# Fitting a minibinder to DNA topoisomerase IV

How can a small protein cover exposed isoleucines and tyrosines without stranding the charged groups among them? Burying nonpolar surface is favorable, but taking water from a charge is costly unless a partner replaces it. This site on DNA topoisomerase IV from Flavobacteriia sets that problem for a helical binder of 91 residues. All structures here are computer models, and the effects on binding are predicted from them, not measured.

Target sequence: MKNIILLSLLLLALFSCKNNEPDPDRFKSGTFEIPAGKGYEKTIIIRKDSLQIEKYEDRIDTLSISWKNNFNYTLKMLHPKTAIDEDPIHIKITSIKDNSYEFEAVIGNSNYVQKGEITKKSN

Starting binder: SKEIAEETIELLEELGQQIAPTQWPIQKLIVHVIEDMEEVAAGDKENAEELIDSAEELLEQAKEEAKGFKYAKEIIEKAEELIQKIKDNYL

In silico complex, binder last:
């Protein structure tokens, strides 16, 4: 009876170590959404390779995406039209759930911080 | 006048949060308007009229970027009203 209990505790410990860590790269590719808000529609985001395609209503923008680490990435307009369009967008992930994250965005060196949430919809 | 510029910055930041975060061309223009007003608030009085004129031009560009998007255009028009208030107080 003691040996069966010890074996069961050991098996439980083994199972809990291997299956609980989500893929740290799961937000680096796939299809995502930023939900609709008051007065605006949802945004669909596709990440593939070093590109992020954003669709919002009838507008489509293509950006480069560069990950500094698992929690920080930079977006740049792929085809900027002005010097202002060249400003990078620095994203810091501030809270993570299984399939979504909250973020703070800073454009260039601004003190203004924009906040948002994004949900992964598919790989 | 510093207090008015700081109040205007807070209101512009609130308006920027009402625009979708993926409207980056518009958001970048609003950020530059905010930066101009931060310089006005920091006491750059020698250039205050030039900074206000720059903010007005940036908002006109933002209004062009918002063409066809009714809600974003209304937000930019509110930002234009804020800048006009500062302009009236600096003339």
């Amino acid at each position: 009876m003691k040996n069966i209990i010890l074996l069961s505790l050991l098996l439980l410990a083994l199972f809990s170590c291997k299956n609980n860590e989500p893929d740290p790269d799961r937000f680096k590719s796939g299809t995502f959404e930023i939900p609709a808000g008051k007065g605006y529609e949802k945004t669909i985001i596709i990440r593939k390779d070093s590109l992020q395609i954003e669709k919002y209503e009838d507008r489509i923008d293509t950006l480069s995406i560069s990950w500094k680490n698992n929690f920080n990435y930079t977006l740049k307009m792929l085809h900027p039209k002005t010097a202002i369009d060249e400003d990078p967008i620095h994203i810091k992930i501030t809270s993570i759930k299984d399939n979504s994250y909250e973020f703070e965005a800073v454009i260039g060196n601004s003190n203004y911080v924009q906040k948002g949430e994004i949900t992964k919809k598919s790989n | 006048s510093k207090e008015i510029a700081e109040e205007t910055i807070e209101l512009l930041e609130e308006l920027g949060q009402q625009i979708a975060p993926t409207q980056w061309p518009i958001q970048k223009l609003i950020v530059h308007v905010i930066e101009d007003m931060e310089e006005v608030a920091a006491g750059d009085k020698e250039n205050a009229e030039e900074l206000i004129d720059s903010a007005e031009e940036l908002l006109e560009q933002a209004k062009e970027e918002a063409k066809g998007f009714k809600y974003a255009k209304e937000i930019i028009e509110k930002a234009e009203e804020l800048i006009q208030k500062i302009k009236d107080n600096y003339l």

Each design is made from, and compared with, the best design so far, initially the starting binder. Target residues are always identified as such; all others are the binder's.

## The loop after helix 1 and its neighbors

Ala20 rests against target Tyr40 and Tyr56, and Tyr71 in helix 4 against target Gly39. What follows from changing Ala20 to Ser and Tyr71 to His?

The pair is predicted to destabilize the complex greatly. No reliable pose emerges, so contacts cannot explain why, though a hydroxyl may suit those aromatic neighbors poorly.

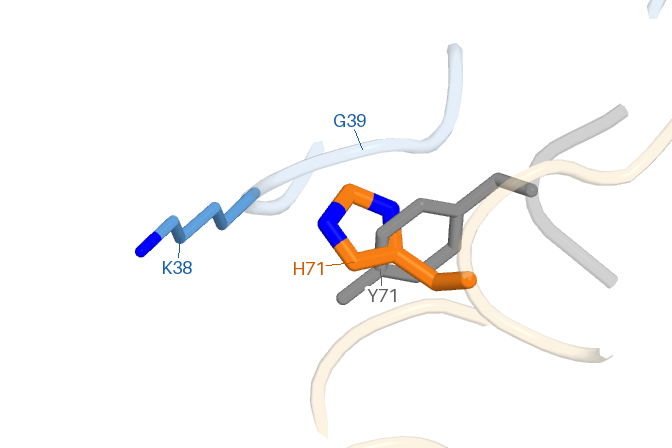
Tyr71 to His near target Lys38 and Gly39, laid onto the earlier pose, with the old side chain gray, the new orange and target residues blue. Here and below, any dashes link polar atoms that lie close in one sampled model; some don't hold up in repeat predictions, and the text doesn't count them.

Pro21 touches target Ile34. In helix 2, Trp24 hydrogen-bonds to target Glu54 and meets target Ile89 and Ala105, while Val31 contacts target Ile107 and Tyr112. How do Pro21 to Ile, Trp24 to Tyr and Val31 to Asn fare?

Severe destabilization is predicted, and the binder cannot be placed with confidence. Lost nonpolar surface on helix 2 is one possible cause.

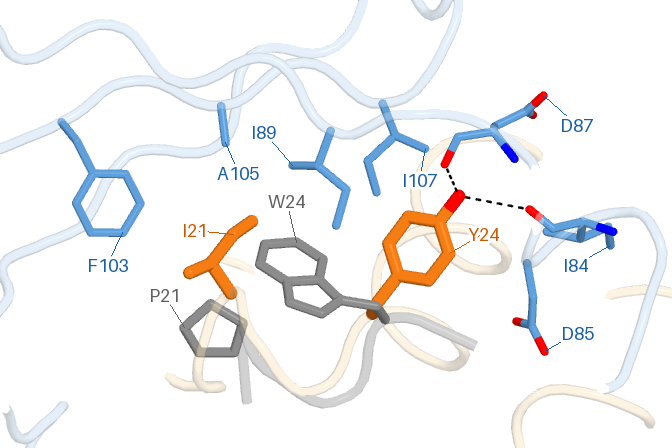
Trp24 to Tyr and Pro21 to Ile, with target Ile89, Ala105 and Ile107.

Starting from the same proline and tryptophan contacts, what about Pro21 to Met with Trp24 to Asn?

This too is predicted to destabilize the complex strongly, leaving its arrangement uncertain. Small, polar asparagine probably cannot cover the nonpolar patch beneath the indole, although losing proline's rigidity may also matter.

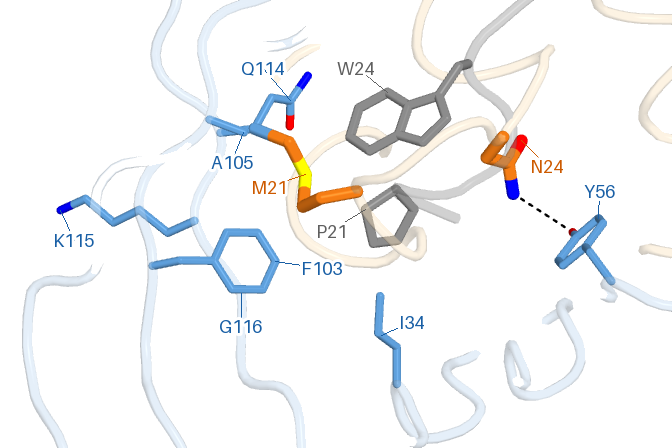
Pro21 to Met and Trp24 to Asn, with target Ile34, Phe103 and Ala105.

Thr22 hydrogen-bonds to target Thr43, His32 bonds to target Asp87 beside target Ile84, and Glu35 grazes target Ser110. What happens with Thr22 to Ile, His32 to Phe and Glu35 to His?

Together they are predicted to destabilize the complex. Ile22 adds contacts with target Ile34 and Ile45, Phe32 stays on target Ile84, and His35 finds no lasting partner. The extra packing apparently fails to repay the lost hydrogen bonds.

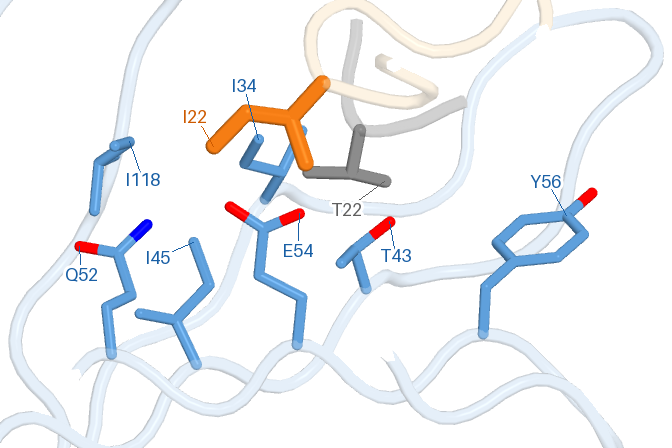
Thr22 to Ile among target Ile34, Thr43, Ile45 and Glu54.

## Along helix 2

Lys28 lies across target Ile84, Ile89 and Ile107 and hydrogen-bonds to the backbone of target Asp85 and Asp87. What if Lys28 to Leu accompanies two mutations at nonpolar contacts, Pro21 to Ile and Val31 to Leu?

A less stable complex is predicted. The binder shifts: Ile21 reaches target Leu75 and Ile89, and both leucines touch target Tyr112. Lysine's hydrogen bonds vanish, as do those from Gln17 to target Tyr112, and the new contacts seem insufficient compensation.

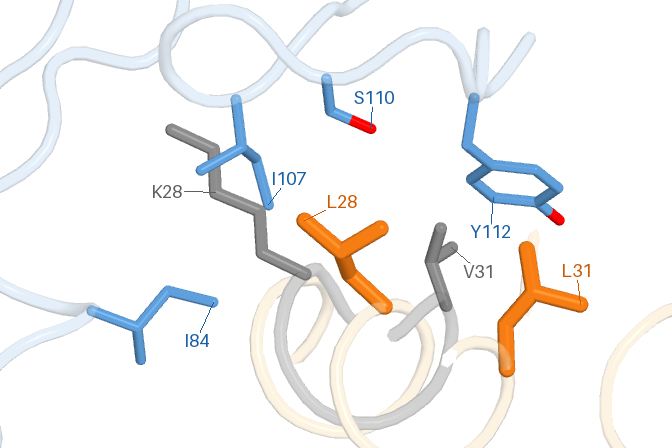
Lys28 to Leu and Val31 to Leu near target Ile84, Ile107 and Tyr112, with the old binder laid onto the new pose.

Leu29 leans on target Ile84, which Leu58 in helix 3 only brushes, and Val31 sits against target Ile107 and Tyr112. What comes of Leu29 to Phe, Val31 to Ile and Leu58 to Gln?

The prediction is a large loss of stability, with no dependable pose to explain it. Larger side chains might crowd the interface, or glutamine might disturb the binder's own packing.

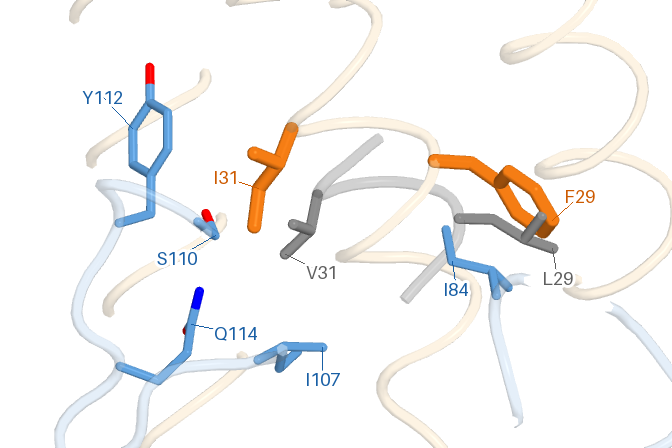
Val31 to Ile and Leu29 to Phe, with target Ile84, Ile107 and Tyr112.

Thr22 and Lys28 both supply hydrogen bonds, whereas Val31 supplies nonpolar contact. How does the complex respond to Thr22 to Phe, Lys28 to Asn and Val31 to Arg?

It is predicted to be greatly destabilized. Phe22 reaches target Phe103, and target Asp87 gains a hydrogen bond from Asn28 and a salt bridge from Arg31. These gains may be outweighed by losing the bond to target Thr43 and some packing against target Ile89 and Tyr112.

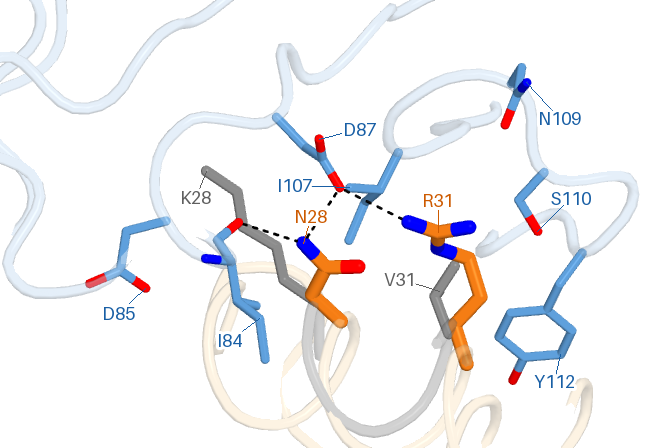
Lys28 to Asn and Val31 to Arg around target Ile84, Asp87 and Ser110.

## Around the target's tyrosines and Ile84

Glu65 in helix 3 forms a salt bridge with target Arg59, and Phe69 in the following loop meets target Tyr56 and Glu57. What is the effect of Glu65 to Asp with Phe69 to Tyr?

Although conservative, these mutations are predicted to destabilize the complex sharply. No trustworthy geometry is available, but the shorter acid might fall short of the arginine.

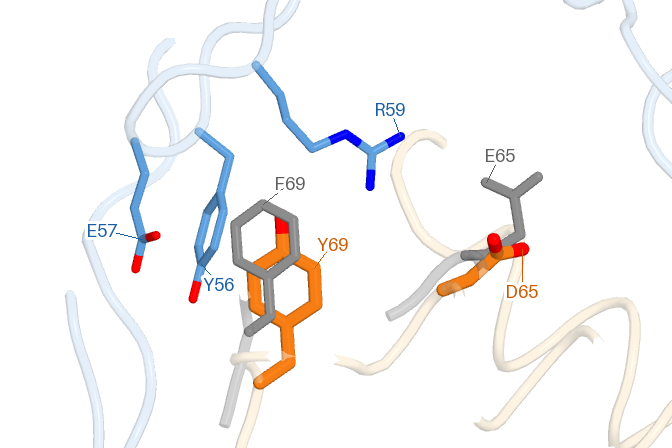
Phe69 to Tyr and Glu65 to Asp beside target Tyr56, Glu57 and Arg59.

Gln23 contacts target Tyr56, Leu58 skims target Ile84, and Tyr71 touches target Gly39. Where do Gln23 to Val, Leu58 to Gly and Tyr71 to Leu lead?

They lead to strong predicted destabilization. Val23 still meets target Tyr56, but Gly58 has no steady contact, Leu71 hardly reaches its partner, and Gln17 leaves target Tyr112. Glycine may weaken helix 3 and the fold supporting the interface.

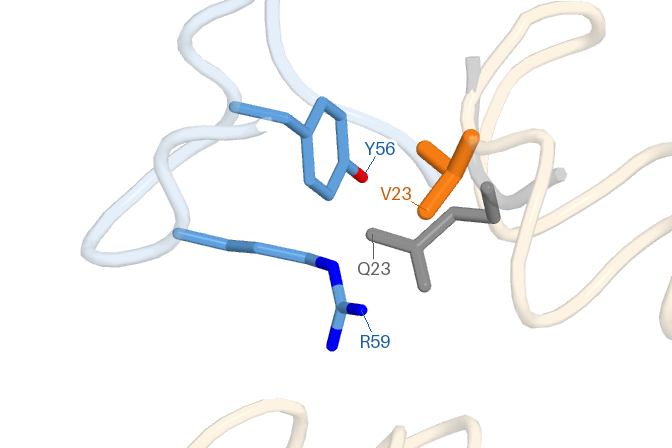
Gln23 to Val beside target Tyr56 and Arg59.

Trp24 and Lys28 both touch target Ile89 and donate hydrogen bonds across the interface. What results from Trp24 to Leu with Lys28 to Tyr?

Predicted stability is about unchanged, and the pair is not kept. In a shifted pose, both new residues meet target Ile107, while Leu15, Gln18 and Ile19 gain target Tyr40. Fresh packing plausibly offsets the missing hydrogen bonds.

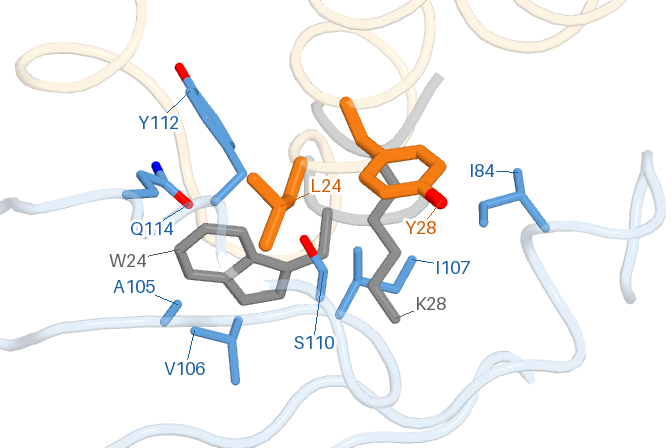
Trp24 to Leu and Lys28 to Tyr near target Ile84, Ile107 and Tyr112, with the old binder laid onto the new pose.

Glu13 in helix 1 and the binder's Ile34 both touch target Tyr112, the former adding a backbone hydrogen bond, while Thr22 bonds to target Thr43. What do Glu13 to Asp, Thr22 to Val and Ile34 to Val do?

They are predicted to destabilize the complex. Val34 holds onto target Tyr112, but Asp13 scarcely reaches it and Gln17 lets go. Val22 mimics threonine's shape without its hydroxyl, so lost hydrogen bonds in either region could be responsible.

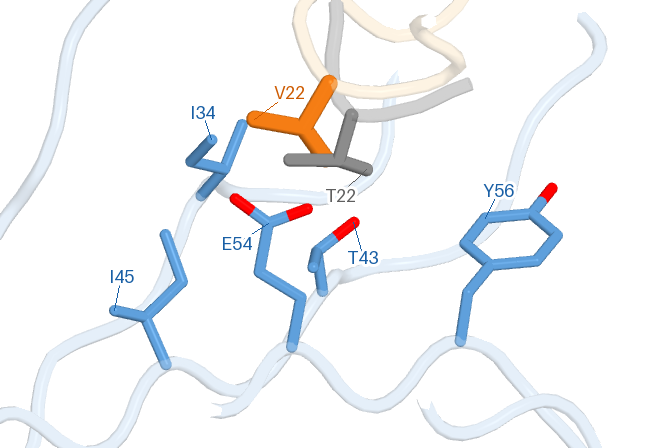
Thr22 to Val among target Ile34, Thr43 and Glu54.

Target Ile84 has firm contact with Leu29 and only marginal contact with Leu58. How does a design with Leu29 to Tyr and Leu58 to Gly compare?

Its complex is predicted to be much less stable. Tyr29 retains the contact and hydrogen-bonds to target Thr82, yet Gln17 loses bonds to target Tyr112 and Val113. Both Gly58 designs fare badly, suggesting a structural role for leucine, though neither isolates it.

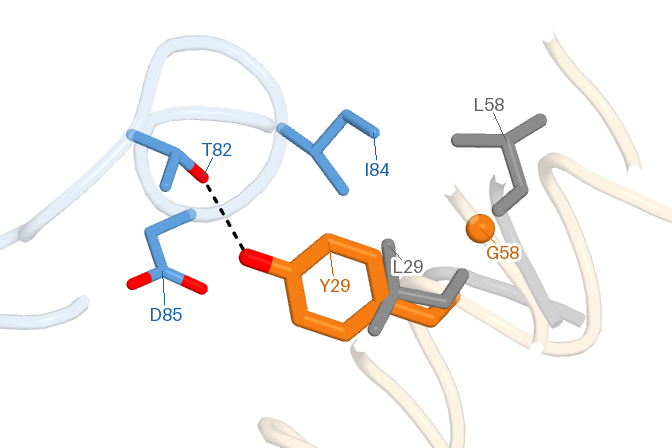
Leu29 to Tyr and Leu58 to Gly near target Thr82, Ile84 and Asp85.

## Helix 1 and the loops facing target Tyr56

Ala20 nestles against target Tyr40 and Tyr56, and Pro21 against target Ile34. What is expected of Ala20 to Asp with Pro21 to Asp?

The modelling predicts heavy destabilization and settles on no convincing pose. Burying adjacent negative charges against largely nonpolar partners would probably be costly.

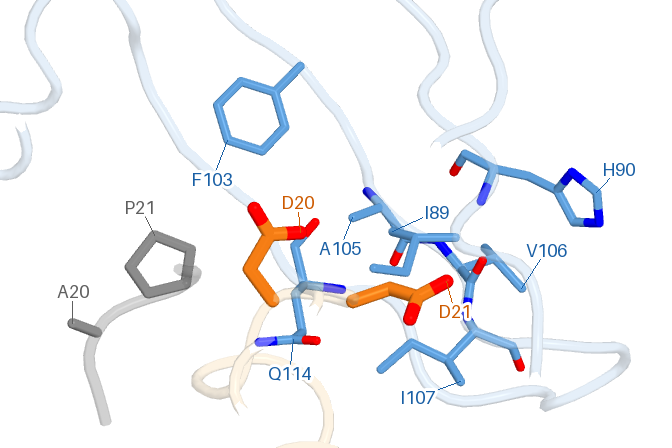
Ala20 to Asp and Pro21 to Asp laid onto the earlier pose, with target Ile89, Phe103 and Ala105.

Gln23 lies against target Tyr56, and Tyr71 against target Gly39. How do Gln23 to Asp and Tyr71 to His play out?

The pair is predicted to stabilize the complex, and both mutations are carried forward in the new best design so far. Asp23 forms a salt bridge with target Arg59, while His71 has no persistent contact. The charge pairing is a plausible cause, though it is not tested alone.

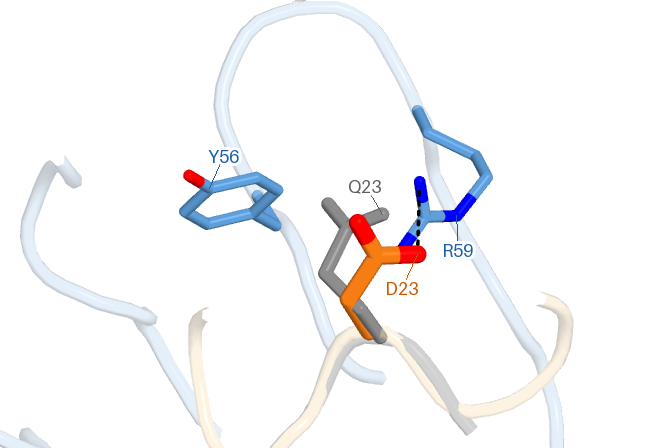
Gln23 to Asp beside target Tyr56 and Arg59.

Gln17 now hydrogen-bonds to target Tyr112, Val113 and Gln114, while Glu56 in helix 3 has no regular target partner. What happens on changing Gln17 to Glu and Glu56 to Ile?

Predicted stability falls. Glu17 merely brushes target Tyr40, and Ile56 remains unengaged. Unlike an amide, a carboxylate cannot donate hydrogen bonds, which may explain why the network dissolves.

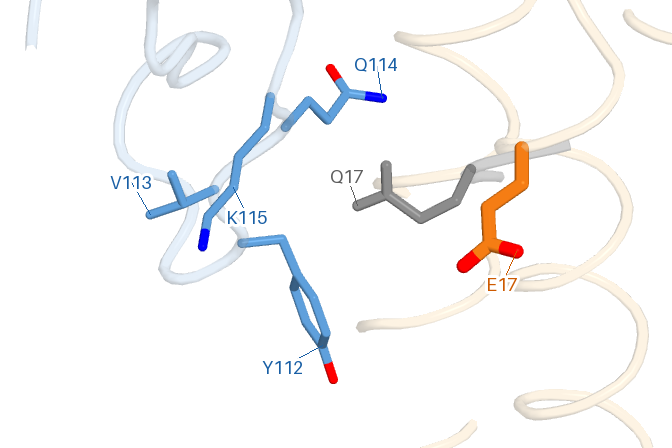
Gln17 to Glu near target Tyr112, Val113 and Gln114.

Glu35 just reaches target Asn109 and Ser110, and Phe69 rests on target Tyr56. What about Glu35 to Gln with Phe69 to Tyr?

The complex is predicted to stay about as stable, and neither mutation is retained. Gln35 hydrogen-bonds to target Asn109 and Tyr69 moves to target Tyr40, but Gln17 loses a bond to target Tyr112, perhaps an even trade. Tolerance of Tyr69 here casts suspicion on Asp65 in the earlier pairing.

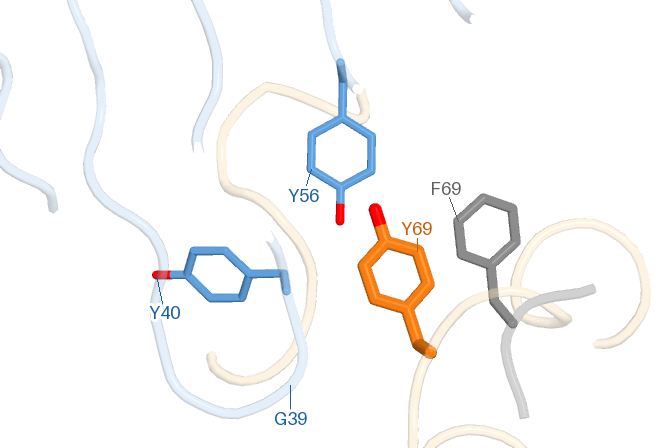
Phe69 to Tyr near target Gly39, Tyr40 and Tyr56, with the old binder laid onto the new pose.

Gln18 makes glancing contact with target Lys38 and Tyr40, while Ala20 meets target Tyr40 and Tyr56. What follows from Gln18 to Met and Ala20 to Ser?

Destabilization is predicted. Met18 remains peripheral, Ser20 loses target Tyr56, and Thr22 loses its bond to target Thr43. As with the earlier Ser20 design, a polar group may unsettle the loop.

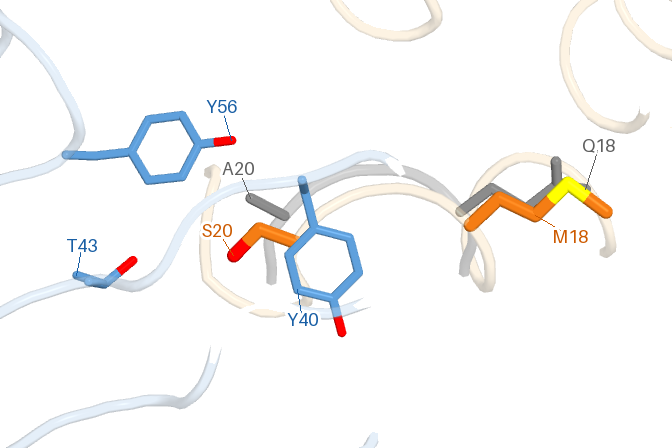
Ala20 to Ser and Gln18 to Met, with target Tyr40, Thr43 and Tyr56.

Gly16 lies at the fringe of target Tyr112 and Gln114, Ala20 contacts target Tyr40 and Tyr56, and His71 lacks a steady partner. How do Gly16 to Leu, Ala20 to Phe and His71 to Ser fare?

They are predicted to destabilize the complex markedly. Leu16 gains packing on target Tyr112, Phe20 keeps both tyrosines, and Ser71 stays free. However, Glu13 loses its backbone bond to target Tyr112 and Val31 leaves target Ile107, suggesting that the added bulk displaces other contacts.

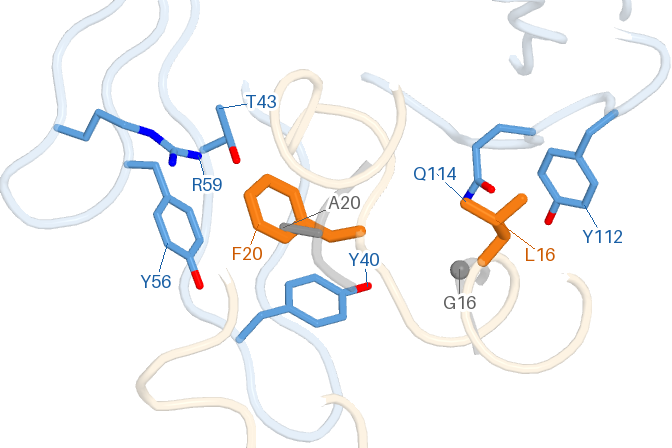
Ala20 to Phe and Gly16 to Leu, with target Tyr40, Tyr56 and Tyr112.

Leu11 makes no sustained target contact, Gly16 grazes target Tyr112 and Gln114, and Asp23 pairs with target Arg59. What comes of Leu11 to Lys, Gly16 to Ala and Asp23 to Leu?

The combination is predicted to stabilize the complex greatly, and all three are kept. Ala16 settles against target Tyr112, Leu23 trades the salt bridge for packing on target Tyr56, and Lys11 has no steady partner. Better coverage of the rings and alanine's preference for helices may both help, but no single mutation can take the credit.

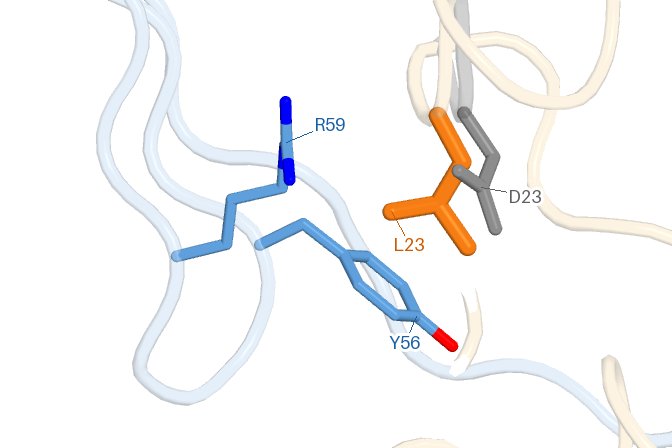
Asp23 to Leu beside target Tyr56 and Arg59.

## The whole interface

The best design overall carries Leu11 to Lys, Gly16 to Ala, Gln23 to Leu and Tyr71 to His. Its interface is modelled with confidence, and its complex is predicted to be far more stable than the starting one.

Final sequence: SKEIAEETIEKLEELAQQIAPTLWPIQKLIVHVIEDMEEVAAGDKENAEELIDSAEELLEQAKEEAKGFKHAKEIIEKAEELIQKIKDNYL

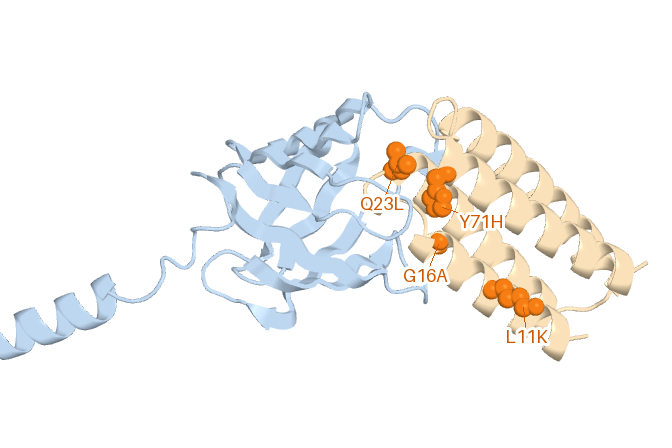
The final complex, with the target pale blue, the binder pale orange and side chains that differ from the start as orange spheres.

The predictions favor modestly sized nonpolar side chains against the target's tyrosines: Ala16 on target Tyr112, alongside Glu13 and the neutral amide of Gln17; Ala20 on target Tyr40 and Tyr56; and Leu23, with aromatic Phe69, on target Tyr56. On helix 2, Trp24, Lys28, Leu29 and Val31 cover the patch formed by target Ile84, Ile89 and Ile107, although leucine at 24 with tyrosine at 28 scores comparably in the starting binder.

They also favor matched partners for the target's polar groups: the Thr22 hydroxyl for target Thr43, the Trp24 indole for target Glu54, Lys28 and His32 for target Asp85 and Asp87, and the long acid Glu65 for target Arg59 and Lys81.

They disfavor designs with polar or bulky residues at 20, nonpolar replacements at 22, asparagine at 24, 28 or 31, an acid at 17, or glycine or glutamine at 58. Because these mutations all come in combinations, each preference remains an inference.